Scientist: The target is a transcription regulator AsnC/Lrp ligand binding domain-containing protein from unclassified Theionarchaea.

Its sequence is: MTTGFVIPKNVQRFFVLVDVEPGEEDTVMERLIKFPETTEVHLIAGKHDILLCIDIERKILEESLEKGLKFIKGKIRPLPGVIDTDTLTVGKSFIRRAP

The starting minibinder is: SELEEFYEEIIEQMERQEGSPLPPRERRVFSRLLRLLEEHDGNPTAEQLERFAKENGLDSEDAAGMASVAKKVPGPETAIVFLFMLARRALRRQ

In silico complex, binder last:
């Protein structure tokens, strides 16, 4: 497994749970993938949730937090088929763990 | 530990977004999730996550969602964050 678990220091990462209308999952995923901010999109079992990861350019922390939340509110939440979003901001470097 | 430090960051961000400490029930479940993650070096199996969810009172759809993260999300950091987010959402529906 290659080591690629480094978040660039010039980005602010957000993890977003996206609730979608039943039957709209593939359509919403296709739209989410087209945003250059999107780094990962996963369809999960259960409640038809999509797991979305986005990176927002970080120049100043407070500005990148506001920019990220505005992006989610202005670009993600209005997408047809999106019912709701739940966002977590992750600002600290992660732990990489090899199996 | 590095996993514990990452866990503390996740909790801190959740509390900052809420503007208040997390409820005790959520903190207890989150502590148990941290221990499960520690036991399995951050990589519990789908079956272990499904059992964890059921043992902590999450319904079958929530358990399936958590198990799906283990199968579909390739990075342990990303998967860990989503597990905590999914657990939080499940607890709040109750």
């Amino acid at each position: 497994m290659t080591t690629g678990f480094v978040i660039p220091k010039n980005v602010q990462r957000f993890f977003v749970l996206v609730d979608v209308e039943p039957g709209e999952e593939d359509t919403v995923m296709e739209r989410l993938i087209k945003f250059p901010e999107t780094t990962e999109v996963h369809l999960i079992a259960g409640k038809h949730d999509i797991l979305l990861c986005i990176d927002i350019e970080r120049k100043i922390l407070e500005e990148s937090l506001e920019k990220g939340l505005k992006f989610i509110k202005g670009k993600i939440r209005p997408l047809p088929g999106v019912i709701d979003t739940d966002t977590l901001t992750v600002g600290k470097s992660f732990i990489r763990r090899a199996p | 530990s590095e996993l514990e430090e990452f866990y503390e960051e996740i909790i801190e961000q959740m509390e900052r977004q809420e503007g208040s400490p997390l409820p005790p029930r959520e903190r207890r479940v989150f502590s148990r999730l941290l221990r499960l993650l520690e036991e399995h070096d951050g990589n519990p199996t789908a079956e272990q996550l499904e059992r964890f969810a059921k043992e902590n009172g999450l319904d079958s759809e929530d358990a399936a969602g958590m198990a799906s993260v283990a199968k579909k999300v390739p990075g342990p950091e990303t998967a860990i964050v989503f597990l905590f987010m999914l657990a939080r959402r499940a607890l709040r529906r109750q």

Colleague: Every structure here is predicted, and each effect comes from comparing computed interfaces, not from measurement.

Scientist: What happens with E77→A and R89→K, both in the binder's fifth helix?

Colleague: E77 rests against target F94, while R89 touches target L17 and D86 and forms salt bridges with D19 and D49. This design is predicted to bind far more weakly, and it has no reliable placement on the target. Either substitution could be responsible.

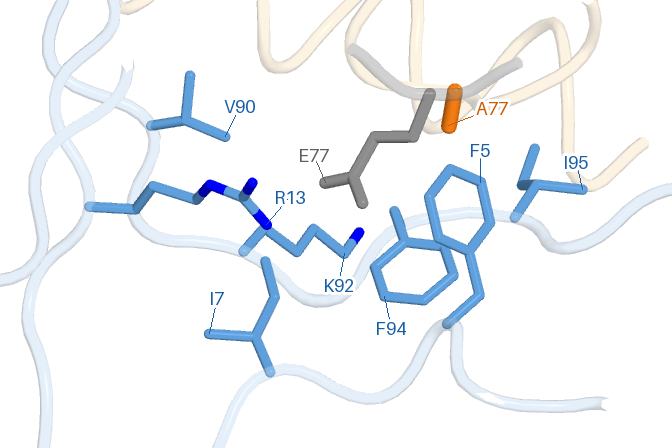
E77→A overlaid on the parent's pose near target F94 and I95, with the old side chain gray, the new one orange and target residues blue. Only one of the repeated predictions is pictured each time, with dashes for its possible hydrogen bonds; the text counts only contacts that most of the models share.

Scientist: What about E61→D, in helix 4?

Colleague: E61 lies against target K47. Aspartate is expected to reduce affinity greatly, leaving the binding mode uncertain. It keeps the negative charge but is one carbon shorter, so reach toward the lysine may matter.

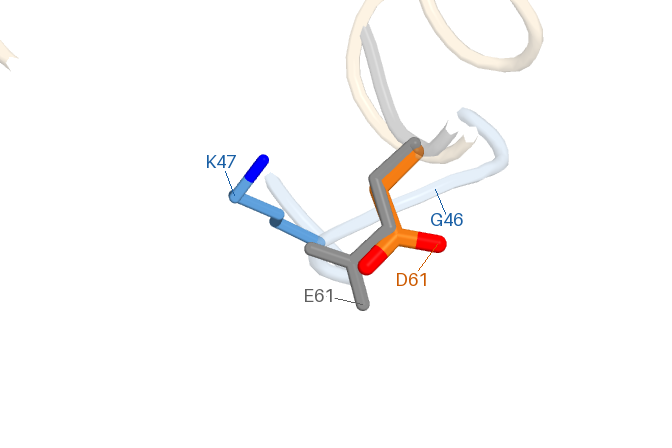
E61→D beside target G46 and K47.

Scientist: And E77→A by itself?

Colleague: Trimming the glutamate that meets target F94 is expected to give a much weaker binder, with no dependable docking. That alone could account for the earlier pair's result. Glutamate's carbon stem may supply contact with the aromatic ring that alanine cannot.

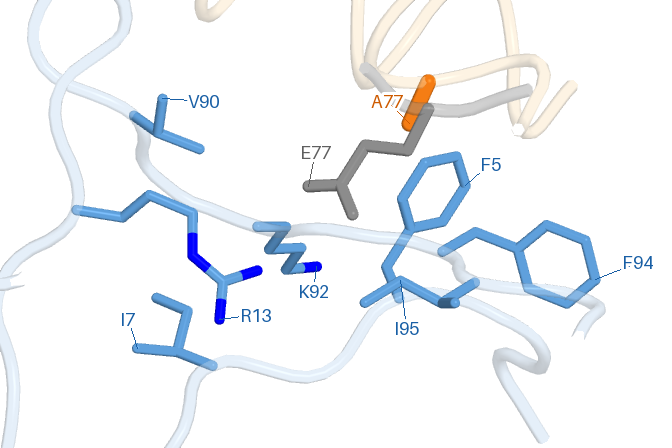
E77→A among target R13, K92, F94 and I95.

Scientist: How does I10→V in helix 1 fare?

Colleague: I10 only grazes target L88. The valine design is predicted to bind much more weakly, and its position on the target is unresolved. So faint a contact hardly explains this, though the lost carbon could matter to the binder's own packing.

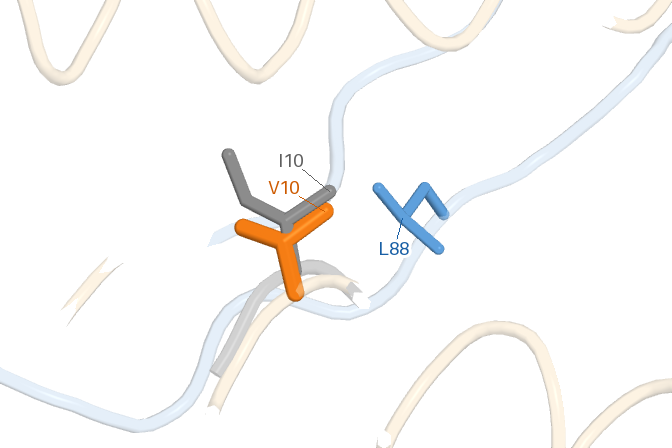
I10→V overlaid on the parent's pose beside target L88.

Scientist: What does N43→D do?

Colleague: N43 sits in a binder loop, without lasting contact with the target. The substitution is expected to reduce affinity sharply. No trustworthy complex emerges, and the contacts don't explain why an added negative charge is so costly here.

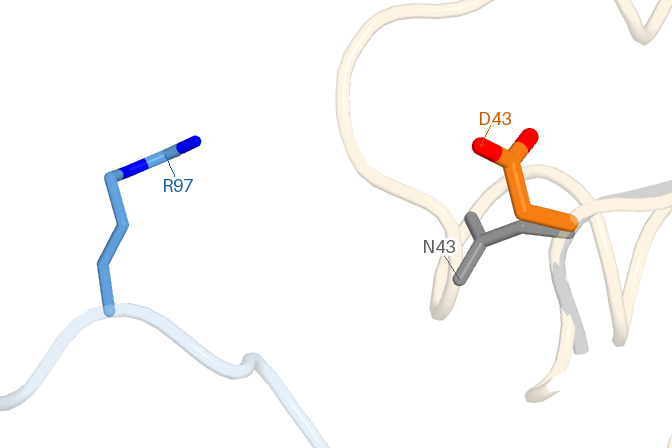
N43→D with target R97.

Scientist: Suppose helix 1 takes both E2→D and I10→T.

Colleague: E2 touches target I95, and I10 brushes target L88. This is expected to be a far weaker binder, with no settled orientation. Both designs that shrink I10 suffer, which suggests its bulk is useful, but the shorter acid at position 2 may contribute too.

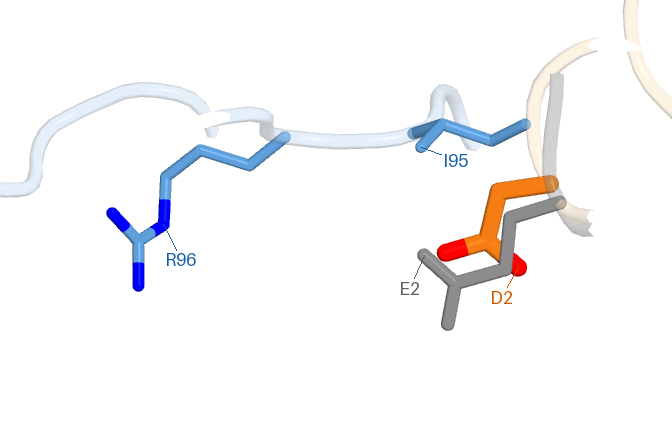
E2→D overlaid on the parent's pose near target I95 and R96.

Scientist: What about E77→N together with R89→F?

Colleague: These replace the glutamate against target F94 and the arginine bridging target D19 and D49. Binding is predicted to be much weaker, and the new contacts can't be read reliably. Phenylalanine cannot form salt bridges, and asparagine is shorter than glutamate and uncharged, so both are plausible causes.

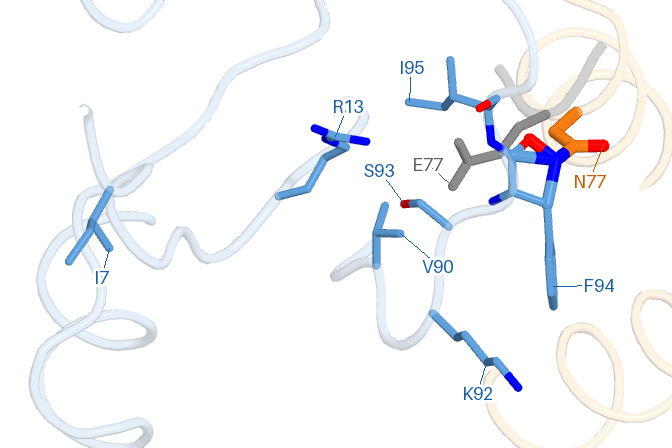
E77→N near target R13, K92, F94 and I95.

Scientist: And E2→A with E77→A?

Colleague: The two glutamates meet neighboring target loop residues, I95 and F94 respectively. Losing both is expected to reduce affinity greatly, with no clear bound arrangement. Since E77→A does that alone, this says little about position 2. The starting design remains the parent sequence.

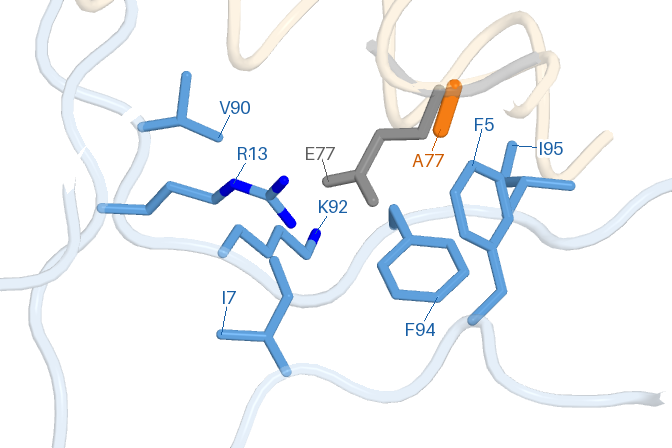
E77→A overlaid on the parent's pose near target K92, F94 and I95.

Scientist: What comes of A67→G in helix 4?

Colleague: A67 has no persistent contact with the target. The design is predicted to bind far more tightly and becomes the parent sequence. Glycine makes no steady contact either, but binder E9 trades target K92 for V90, and binder Q13 gains a hydrogen bond to target T89. Glycine usually destabilizes a helix, yet removing this methyl group may let the helices settle differently against the target.

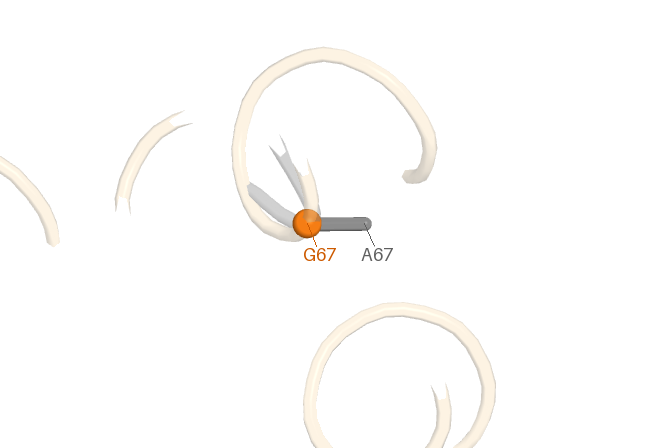
A67→G, with no target residue close enough to be drawn.

Scientist: From that parent, what does G65→A do?

Colleague: G65, also in helix 4, lightly touches target I44 and A45. Alanine is expected to make a much weaker binder, which can't be placed with confidence. The helix may pass too close to this target loop to fit even a methyl group.

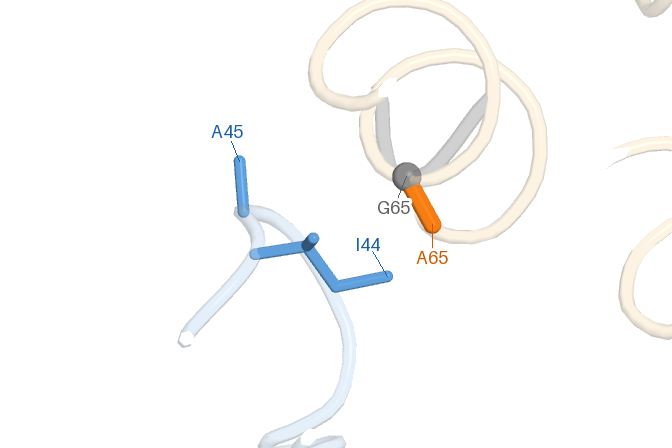
G65→A overlaid on the parent's pose beside target I44 and A45.

Scientist: How about P74→E, in the loop before helix 5?

Colleague: P74 skims target E40 and H42. The substitution is expected to reduce affinity substantially. The glutamate finds no stable partner, and binder E9 and V81 both lose contact with target V90. Proline's rigidity may help position the helices, and an acid near target E40 may also be repelled.

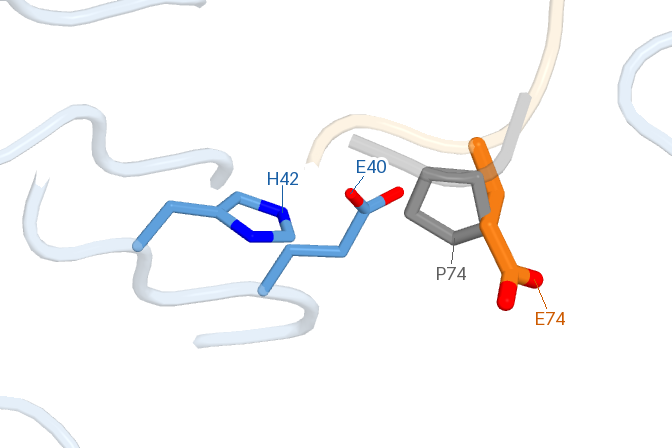
P74→E near target E40 and H42.

Scientist: And V81→M within helix 5?

Colleague: V81 nestles against target F15 and V90. With methionine, the design is predicted to bind far more weakly and lacks a well-defined fit. Both side chains are hydrophobic, so the likely problem is shape, with a long chain taking the space of a compact one.

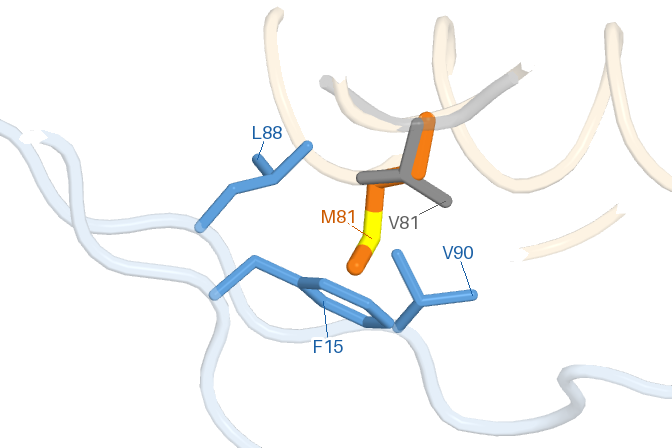
V81→M overlaid on the parent's pose among target F15, L88 and V90.

Scientist: What if G75→E is combined with R89→K?

Colleague: G75 is a binder loop residue with no regular target contact, and R89 forms salt bridges with target D19 and D49. The pair is expected to enhance affinity, so both join A67→G in the parent sequence. K89 now touches target H48 and forms a salt bridge with target D86, while E75 has no steady partner.

Elsewhere, binder E61, K72 and F82 gain contacts with target G46, I44 and V16 respectively, though binder Q13 loses its hydrogen bond to target T89. The switch of acidic partner may allow closer seating, but neither substitution appears alone, so neither gets the credit.

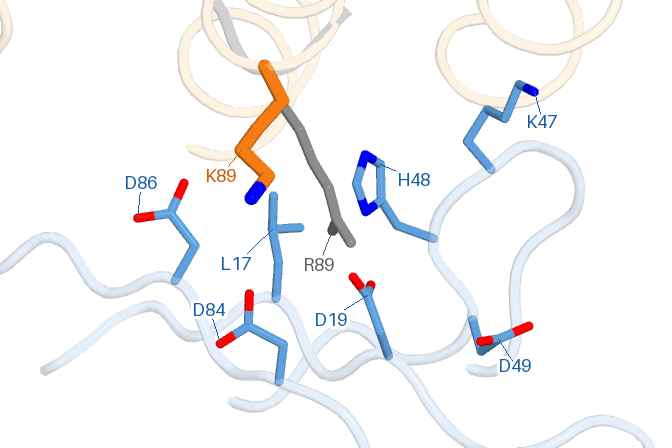
R89→K among target D19, H48, D49 and D86.

Scientist: What does reversing a charge with E9→R do?

Colleague: In this parent, E9 in helix 1 lies along target V90 and G91 and hydrogen bonds to the G91 backbone. Arginine is expected to give a far weaker binder, whose placement is uncertain. Glutamate can accept a hydrogen bond from a backbone amide, whereas arginine's side chain is a donor, so that anchor is probably lost.

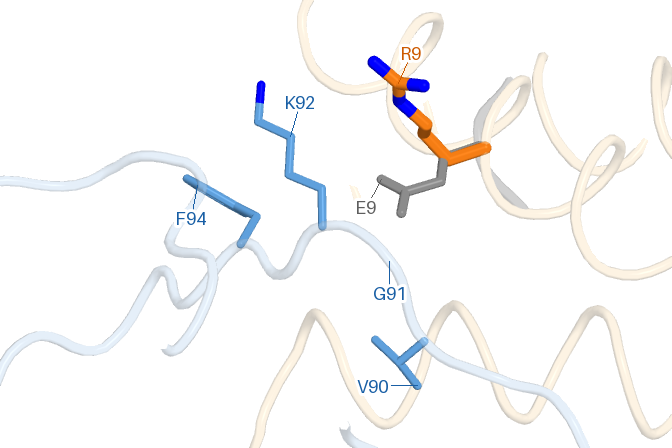
E9→R beside target V90, G91, K92 and F94.

Scientist: What about S68→W in helix 4?

Colleague: S68 contacts target I44 and A45, with a hydrogen bond to the A45 backbone. This design is predicted to bind more weakly. Tryptophan still touches both residues but lacks that bond. Binder F82 also loses target V16, and binder K89 loses its salt bridge to target D86, suggesting that the large ring shifts the binder.

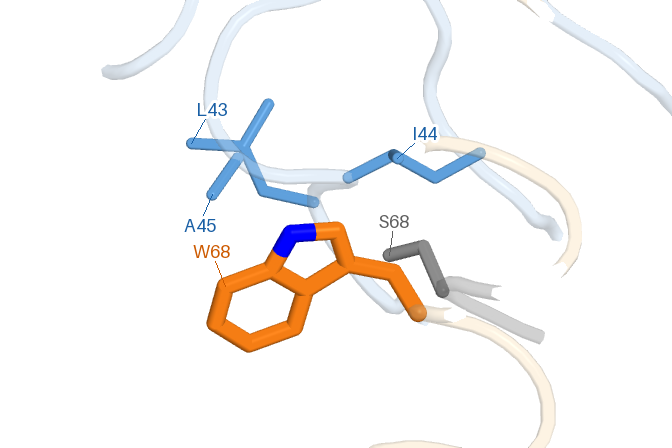
S68→W against target L43, I44 and A45.

Scientist: And E9→W with V81→S?

Colleague: E9 holds the backbone of target G91, and V81 meets target F15 and V90. Together the substitutions are expected to reduce affinity severely, and no convincing complex is predicted. One removes a hydrogen bond acceptor and the other puts a small polar group against a hydrophobic patch, so either could be the cause.

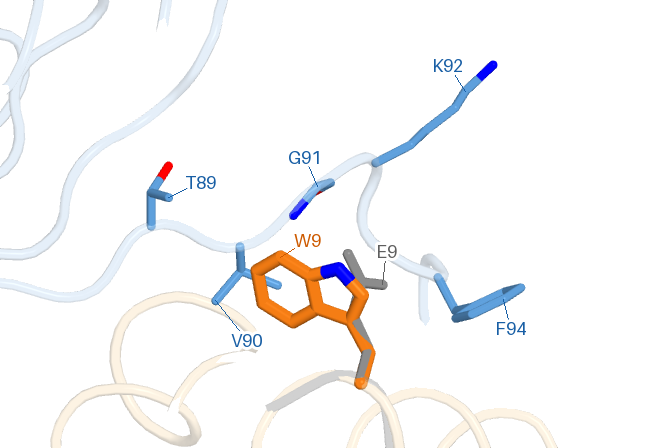
E9→W overlaid on the parent's pose near target V90, G91 and K92.

Scientist: How do A64→I and F82→I fare together?

Colleague: A64 in helix 4 just reaches target A45, while F82 in helix 5 spans target F15, V16, L17, L51 and C53. Predicted affinity is about unchanged, and the parent sequence stays. I82 keeps only L17 and L51, and I64 grazes target A45 and G46.

Binder F6, E9 and E75 gain contacts with target V90, K92 and E40 respectively. Meanwhile, binder S68 loses target I44, and binder K72 loses its hydrogen bond to target L43. The gains and losses may roughly cancel.

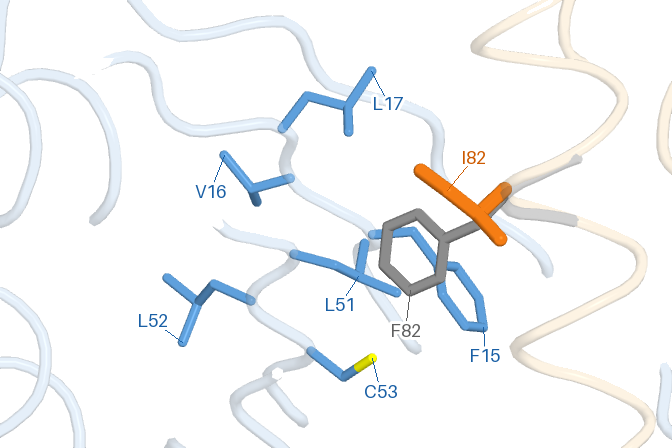
F82→I among target F15, L17, L51 and C53.

Scientist: What about F82→D?

Colleague: That replaces the same ring lying across the target's hydrophobic strands. The design is expected to be a much weaker binder, with no credible docked position. Burying a charge there probably costs too much, because aspartate must shed its water with no obvious polar partner to replace it. Isoleucine at least preserves the nonpolar character.

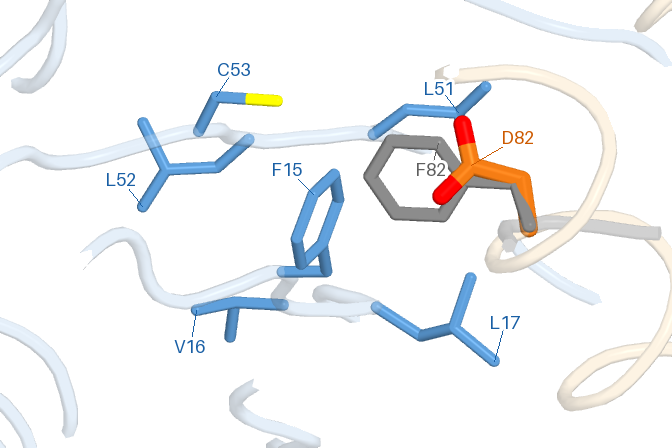
F82→D overlaid on the parent's pose among target F15, L17, L51 and C53.

Scientist: Which design comes out best overall?

Colleague: The one carrying A67→G, G75→E and R89→K, which is predicted to bind far more tightly than the starting design.

Its sequence is: SELEEFYEEIIEQMERQEGSPLPPRERRVFSRLLRLLEEHDGNPTAEQLERFAKENGLDSEDAAGMGSVAKKVPEPETAIVFLFMLARKALRRQ

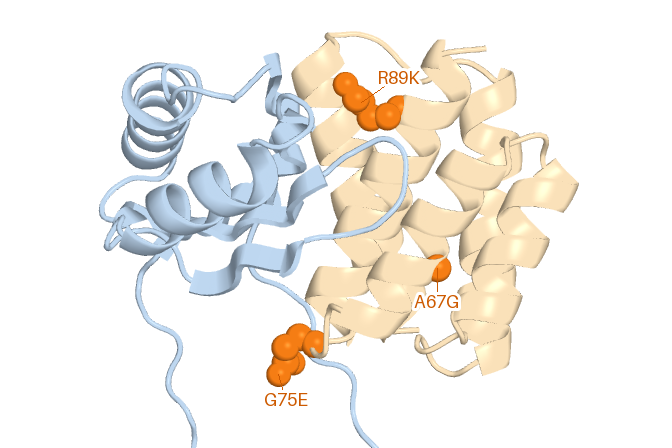
The whole final complex, with the target pale blue, the binder pale orange and the side chains that differ from the start as orange spheres.

Scientist: So what does this target want from a binder?

Colleague: The predictions favor a hydrophobic helix face against the target's strands. Binder T78, V81, F82, M85 and L86 cover a surface that includes target F15, L17, L51, L88 and V90. Position 81 favors compact valine, and position 82 appears to need a nonpolar side chain, with isoleucine tolerated alongside A64→I.

Around that center, they favor polar side chains that hydrogen bond to the target's backbone: binder E9, Q17, S68, K72 and E77 reach target G91, T87, A45, L43 and R96 respectively. Complementary charges complete the rim, with glutamate at binder position 61 for target K47 and a positive residue at 89 for the target's aspartates. Positions with little direct contact matter too, with glycine favored at binder positions 65 and 67, isoleucine at 10 and proline at 74.

On the binder, the predictions argue against shortening E61 or E77, adding bulk at 65, 68 or 81, reversing the charge at 9, or putting an acid into the hydrophobic center at 82.